The target is a glycosyltransferase family A protein from Enterobacteriaceae.

Target sequence: MISVIMCINKYDSYVMPAINSILNQTYKKYELIIVANGNEASDIARVLKNNIKQTENVNIIETNIGQLAFSLNLAISKAKYDIIARMDSDDIALPNRLQKQIKYLIDNELG

Starting nanobody, numbered sequentially along its chain: QVQLQQSGGGLVQAGGSLRLSCAASGRTSSILAMGWFRQAPGKEREFVGGIRLYGSSTTYADSVRGRFTISRDDAKATVYLQMNSLKPEDTAVYYCATDPDGLILKSGFYFAIWGQGTQVTVSS

The predicted pose of the binder on its target:
Amino acid sequence: MISVIMCINKYDSYVMPAINSILNQTYKKYELIIVANGNEASDIARVLKNNIKQTENVNIIETNIGQLAFSLNLAISKAKYDIIARMDSDDIALPNRLQKQIKYLIDNELG
Amino acid sequence: QVQLQQSGGGLVQAGGSLRLSCAASGRTSSILAMGWFRQAPGKEREFVGGIRLYGSSTTYADSVRGRFTISRDDAKATVYLQMNSLKPEDTAVYYCATDPDGLILKSGFYFAIWGQGTQVTVSS
Repeated sequence: MISVIMCINKYDSYVMPAINSILNQTYKKYELIIVANGNEASDIARVLKNNIKQTENVNIIETNIGQLAFSLNLAISKAKYDIIARMDSDDIALPNRLQKQIKYLIDNELG
Repeated sequence: QVQLQQSGGGLVQAGGSLRLSCAASGRTSSILAMGWFRQAPGKEREFVGGIRLYGSSTTYADSVRGRFTISRDDAKATVYLQMNSLKPEDTAVYYCATDPDGLILKSGFYFAIWGQGTQVTVSS
């Protein structure tokens, strides 16, 4: 089980492709935690809720605090699984990224 | 790619202090944690301590707790190991480590890449 964390301080054209690349992963045993942070956090969260159709394993969190370190710590504190994978809001994950990450940890005898 | 460059180390008298440095270079923006390990001659590598780079959360092995402190310099992507009240049994090669792909454990530390190692020798 993997908790994927993503922090967003600005909604742009990269954000939904990044989110969709996680929603389309071949490894399905995950949650996605999105922290919208900073002065625009409420607006970002509203846009995400309107554009993300699949809500079962997605959690959107808002904070006025615009510091990345705070947002990452907040996301990790809300994660329900021990394995944390960071996803940047301007990147595209290959379809098997999470599957490869979990296999790598298992192969290296991670408990 | 991420590379770890260690510095510091050397010979010190028992009871003395030493500070090790580990500078990360390359694509460091995804790193969430760094740690320190050590390996004495004929022994397996053991965990010394770790730090989460997004807060002040540190963890230490029982053998060094209260004597060693991990700190970071956000501006330099660098972590430090301050070693105080050194004992001969602290003699080892010290390694820093991280995971360059932003993978971490909530309950512990897993690291995929390692620095080159630095010798610490504590004389009686």

Every structure and every shift in binding here is a computer prediction, not a measurement.

## Round 1: L32→Y and Y54→R

We begin with L32→Y and Y54→R. The binder's L32, in CDR1, rests on target R86, while its Y54, in CDR2, lies against target A69, L72, N73 and I76.

Predicted engagement of the target wanes, and no reliable pose emerges. A charged arginine may suit that largely nonpolar helical patch poorly, but either change could be responsible.

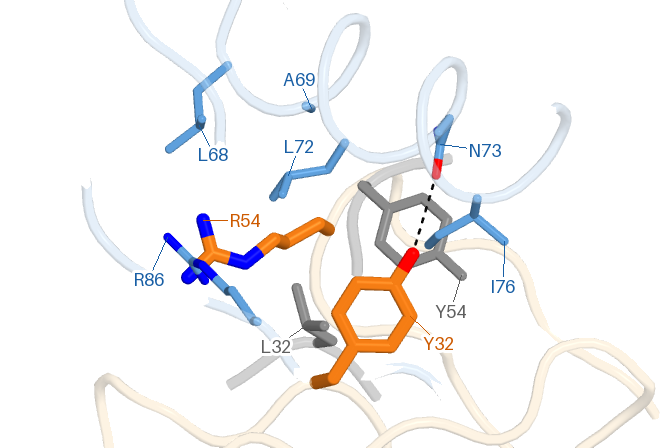
Y54→R and L32→Y near target L72, N73, I76 and R86, with old side chains gray, new ones orange and target residues blue. In every panel, a dashed line is a polar contact in that particular model; the discussion ignores those that don't recur across predictions.

## Round 2: I104→N and Y110→E

Next come I104→N and Y110→E, both in CDR3. I104 pairs backbones with target I84 and packs against it; Y110 touches target Y104, L105 and L110.

With these changes, the binder may well bind far less avidly. The model cannot place it confidently, perhaps because polar groups replace side chains that covered greasy surface.

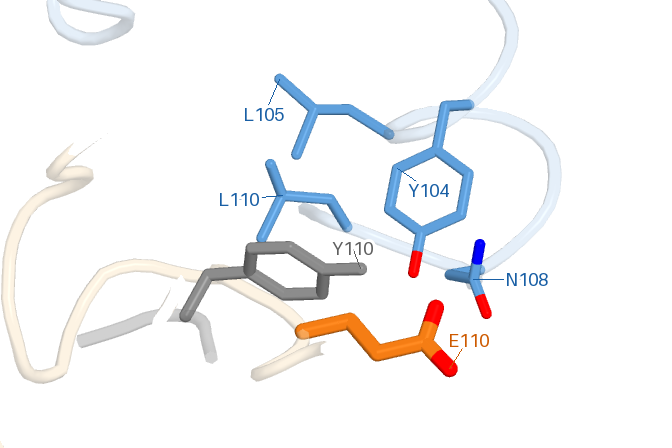
Y110→E, overlaid on the earlier pose, beside target Y104, L105 and L110.

## Round 3: S30→R and L105→R

Now we try S30→R and L105→R. The binder's S30 only grazes target R86 and D88, and its L105 sits against target D82, I83 and L110.

We can flag a predicted affinity gain, and both changes carry forward. R30 forms salt bridges with target D88 and D91, despite nearby target R97, and R105 does so with target D82 and E109. Matching these acidic patches plausibly helps, though we cannot divide the credit.

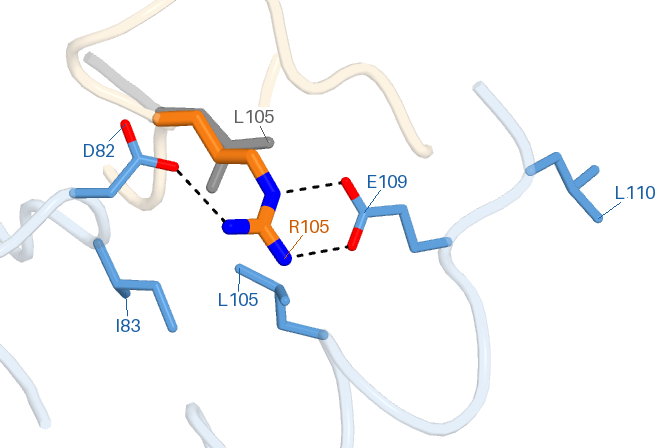
L105→R among target D82, I83, L105 and E109.

## Round 4: Y54→W and R105→W

Here the changes are Y54→W and R105→W. Y54 covers the target helix from A69 to I76, with a backbone hydrogen bond to N73; R105 bridges target D82 and E109.

According to the prediction, this makes the binder worse at holding the target. W54 gives up target A69 and the hydrogen bond, while W105 rests on target D82, I83 and L105. Extra bulk apparently fails to repay the lost polar contacts.

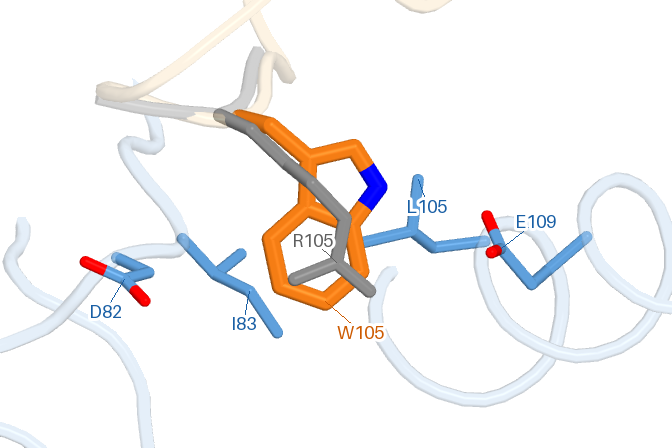
R105→W beside target D82, I83, L105 and E109.

## Round 5: R105→N

R105→N alone replaces the arginine that reaches target D82 and E109.

If the binder takes this on, its engagement is expected to be impaired. N105 hydrogen-bonds to target D82, but the salt bridges go, as does a backbone bond from binder K106 to that aspartate. Asparagine may be too short and polar to cover this surface.

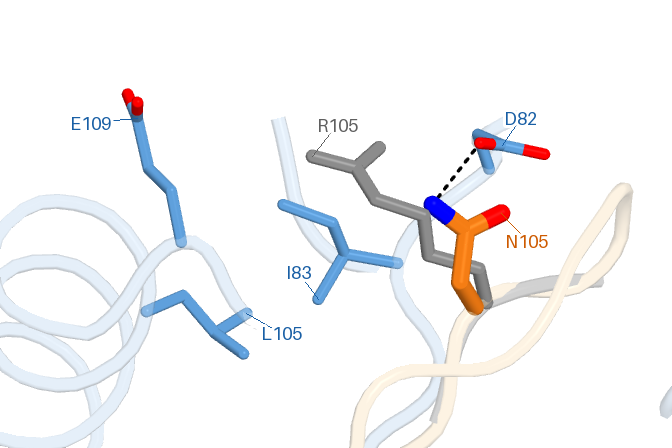
R105→N with target D82 and E109.

## Round 6: I104→R

With I104→R, we change the isoleucine that lies against target I84 and bonds to its backbone.

Modelled engagement falls steeply, leaving no trustworthy pose. This single change suggests that the spot tolerates a long, charged side chain poorly, perhaps because it disturbs the backbone pairing.

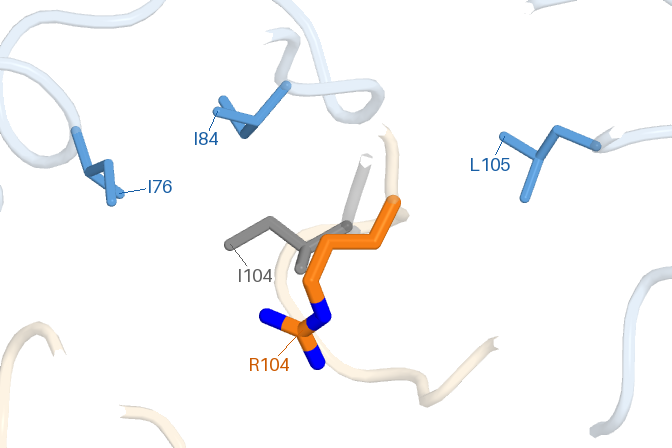
I104→R near target I76, I84 and L105.

## Round 7: Y110→F

Y110→F removes the hydroxyl from a ring that now touches target L105 and E109.

The binder may well bind more avidly, the model says, so F110 joins the best design so far. Its ring keeps those neighbours and adds target Y104 and N108. Without a hydroxyl to accommodate, it probably settles more snugly against this helix.

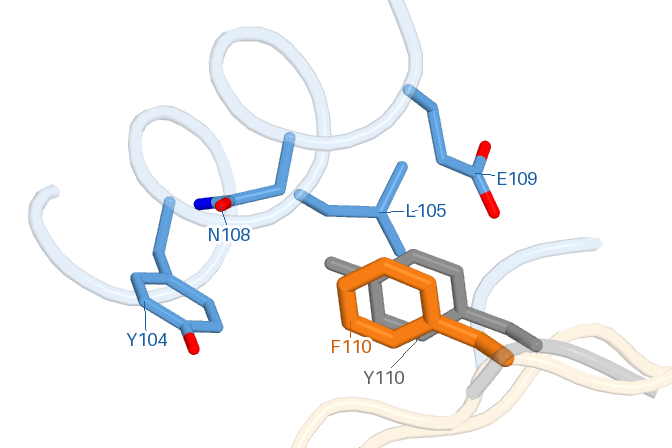
Y110→F against target Y104, L105, N108 and E109.

## Round 8: S29→T and R105→L

We turn to S29→T and R105→L. S29 makes a backbone hydrogen bond to target R86, while R105 packs and pairs charges with target D82 and E109.

The forecast is essentially no change in affinity, and neither is kept. T29 retains the backbone bond, and the leucine lies on target D82 and I83. Unless threonine masks a loss, nonpolar packing can apparently stand in for these salt bridges.

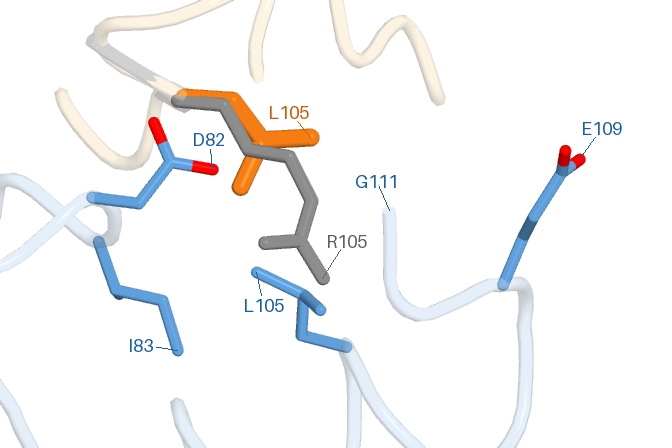
R105→L beside target D82, I83 and E109.

## Round 9: G102→F and R105→Y

This round combines G102→F and R105→Y. G102, in CDR3, pairs backbones with target R86; R105 spans target D82 and E109.

The prediction has the binder holding the target less well. F102 keeps the pairing and touches target R86 and D88. Y105 packs against target D82 and I83 and hydrogen-bonds to E109, which binder F110 no longer touches. The rings may displace their neighbours, though neither is tested alone.

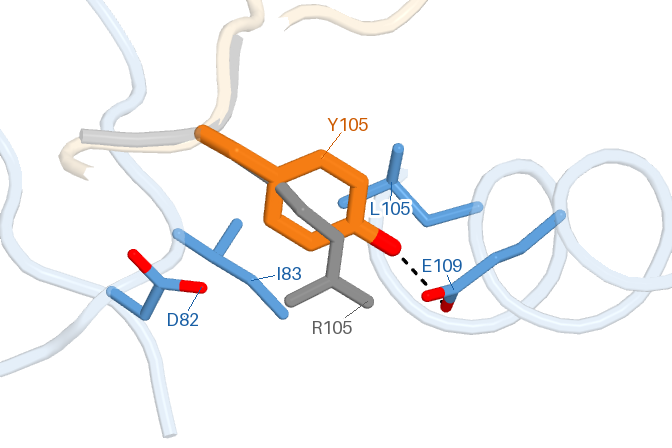
R105→Y among target D82, I83 and E109.

## Round 10: R105→H

R105→H puts histidine in place of the partner of target D82 and E109.

With this change, engagement is likely to suffer in the model. H105 touches only target D82, and binder K106 and S107 lose hydrogen bonds to that residue. A short, mostly neutral ring seems to offer neither arginine's reach nor leucine's packing.

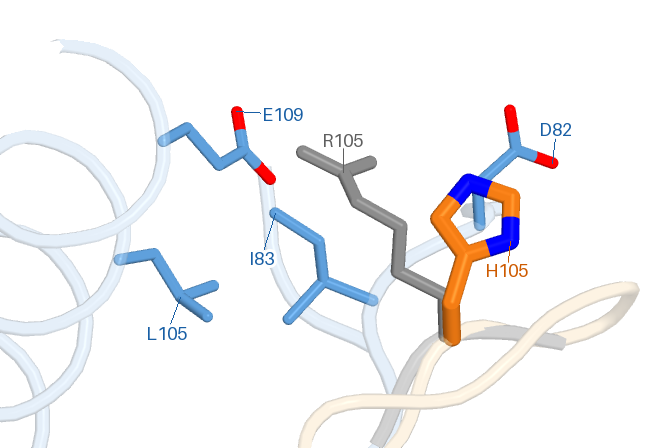
R105→H near target D82 and E109.

## Round 11: R30→Y and I104→L

Now consider R30→Y and I104→L. R30 forms salt bridges with target D88 and D91, and I104 sits alongside target I84.

Computed engagement drops sharply, and the binder's placement becomes uncertain. Tyrosine removes the charge, while leucine moves a branch away from the backbone, which may favor strand pairing less. Either could account for the result.

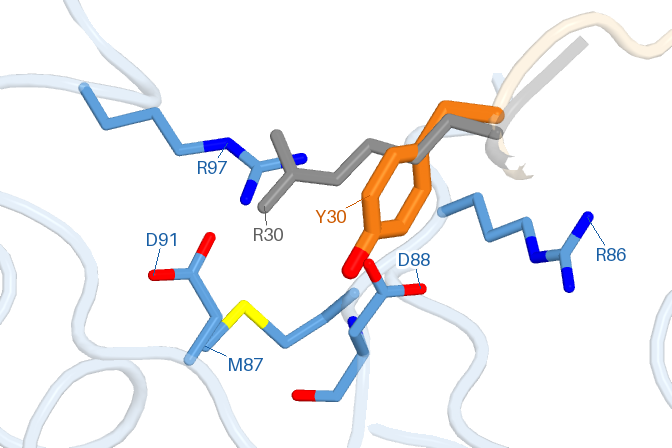
R30→Y, superimposed on the earlier pose, near target R86, D88, D91 and R97.

## Round 12: G55→S and P100→M

The next pair is G55→S and P100→M. G55, in CDR2, brushes target A69, and P100, in CDR3, has been resting on target Y104.

With both, the binder is predicted to bind more avidly, and they carry forward. S55 merely skims target N73, and M100 finds no lasting partner, so their own contacts do not explain the gain. The loops may shift, since binder R105 now touches target L105 and binder K106 reaches target I76.

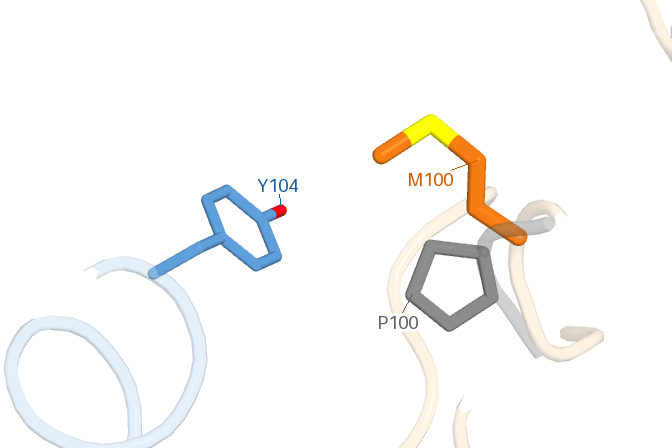
P100→M beside target Y104.

## Round 13: R30→F and L103→G

Here we make R30→F and L103→G. R30 pairs with target D88 and D91; L103 nestles against target Q101 and L105.

We flag a large predicted loss of affinity. F30 still touches target D88 but cannot form salt bridges, and G103 is left barely reaching target I84 and Q101. Lost charge pairing and an emptied packing site could both contribute.

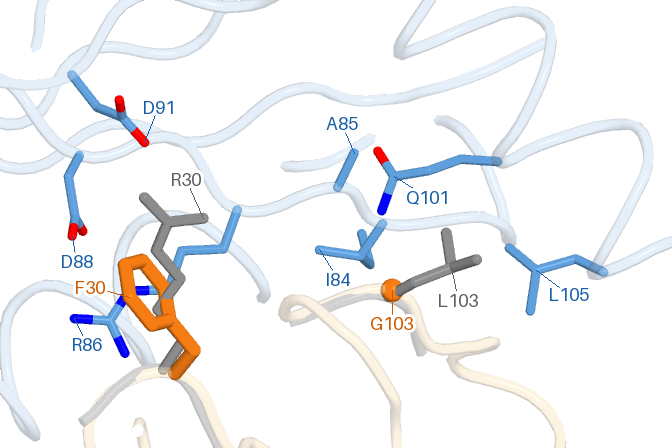
R30→F and L103→G with target I84, D88, D91, Q101 and L105.

## Round 14: S29→G and F110→M

Then come S29→G and F110→M. S29 bonds to target R86 through its backbone, and F110 covers target Y104, L105, N108 and E109.

By the prediction, the binder holds the target about as well as before, and we keep neither change. G29 preserves the bond, which needs no side chain. M110 touches only target L105, hinting that nonpolar cover there matters more than the ring itself.

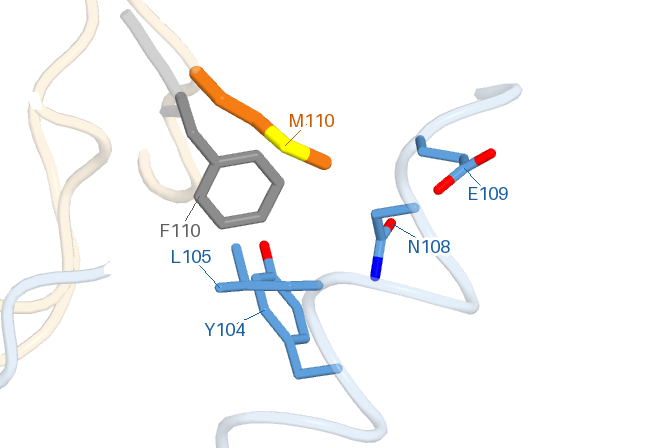
F110→M against target Y104, L105, N108 and E109.

## Round 15: G102→L and A112→F

G102→L and A112→F alter the glycine paired with target R86 and the CDR3 alanine touching target Y104.

If the binder adopts both, its modelled engagement is impaired. L102 keeps the pairing and F112 adds target L105, but binder R30 loses its salt bridges and binder S29 its bond to target R86. Added bulk may push CDR1 out of place.

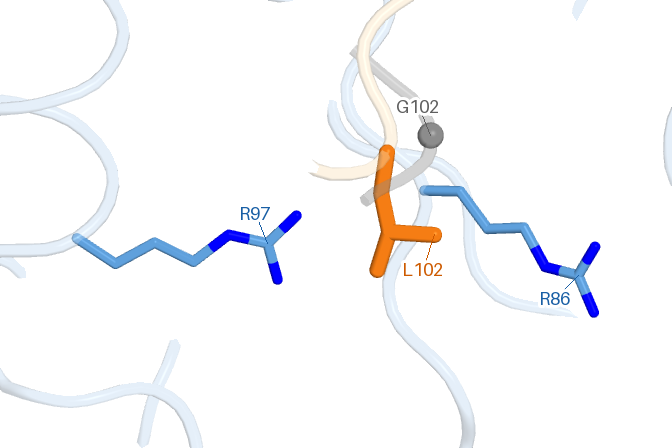
G102→L near target R86 and R97.

## Round 16: G102→R and R105→Y

We now pair G102→R with R105→Y. G102 meets target R86 through its backbone, while R105 bridges target D82 and E109 and touches target L105.

Predicted engagement weakens greatly. R102 forms salt bridges with target D88 and D91, but sits close to the target's positive R86 and R97. Y105 packs on target D82, I83 and L105 without reaching E109. Since Y105 fared less badly alongside F102, crowded positive charge may add to the cost, though the backgrounds differ.

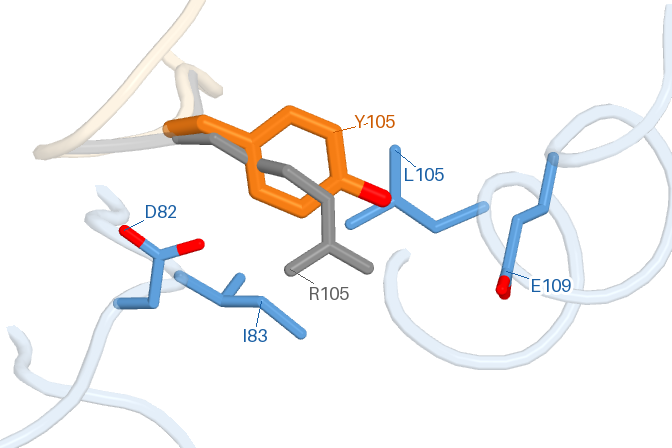
R105→Y beside target D82, I83, L105 and E109.

## Round 17: K106→D

K106→D changes a lysine that lies across target I76, D82 and I84 and hydrogen-bonds to target D82 and the backbone of A79.

With it, the binder may well bind far less avidly, according to the model. D106 keeps its backbone bonds to target D82 but loses I76, I84 and A79. It probably falls short of that nonpolar surface while putting a negative charge beside the target's aspartate.

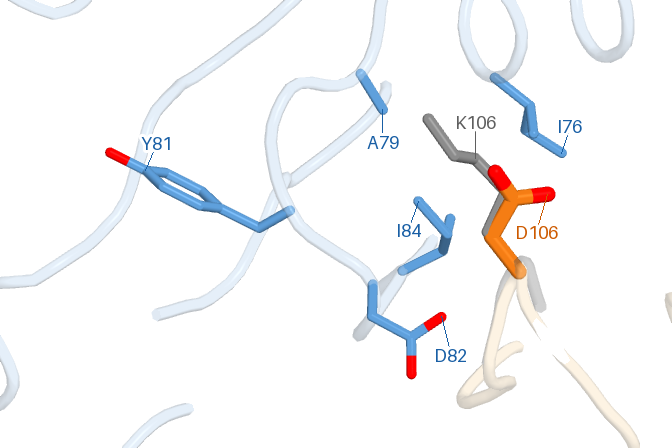
K106→D among target I76, A79, D82 and I84.

## What this target wants

The best design overall comes from round 12. It carries S30→R, G55→S, P100→M, L105→R and Y110→F, and is predicted to bind far better than the start, in a confidently modelled pose.

Final sequence: QVQLQQSGGGLVQAGGSLRLSCAASGRTSRILAMGWFRQAPGKEREFVGGIRLYSSSTTYADSVRGRFTISRDDAKATVYLQMNSLKPEDTAVYYCATDMDGLIRKSGFFFAIWGQGTQVTVSS

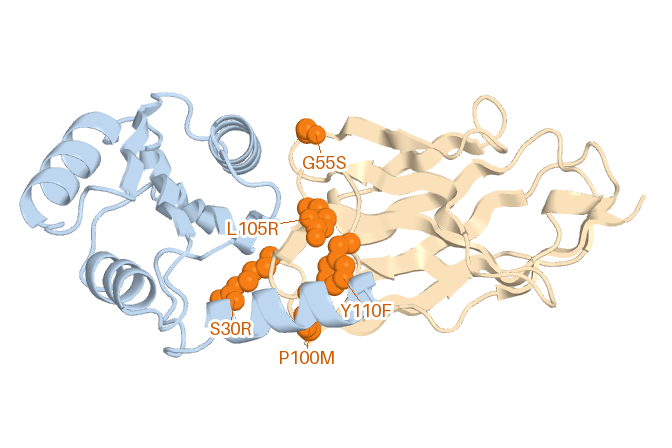
The final complex, with the target pale blue, the binder pale orange and side chains that differ from the start as orange spheres.

The predictions favor a CDR3 whose G102, I104 and K106 pair backbones with target R86, I84 and D82. Keep isoleucine at binder position 104 and lysine at 106: arginine at the former and aspartate at the latter are each very costly alone. Glycine at 102 and leucine at 103 also look preferable, though their replacements always come with other changes.

Around that core, the predictions favor binder R30 facing target D88 and D91, Y54 on the helix bearing target L72 and I76, and a nonpolar residue at 110, with phenylalanine beating tyrosine. Binder position 105 suits arginine, or apparently leucine, over asparagine, histidine or large rings. Position 29 seems tolerant, and S55 and M100 help as a pair for unclear reasons.

Above all, the predictions argue against charge on the nonpolar contacts, acid beside target D82, and bulk at binder position 102.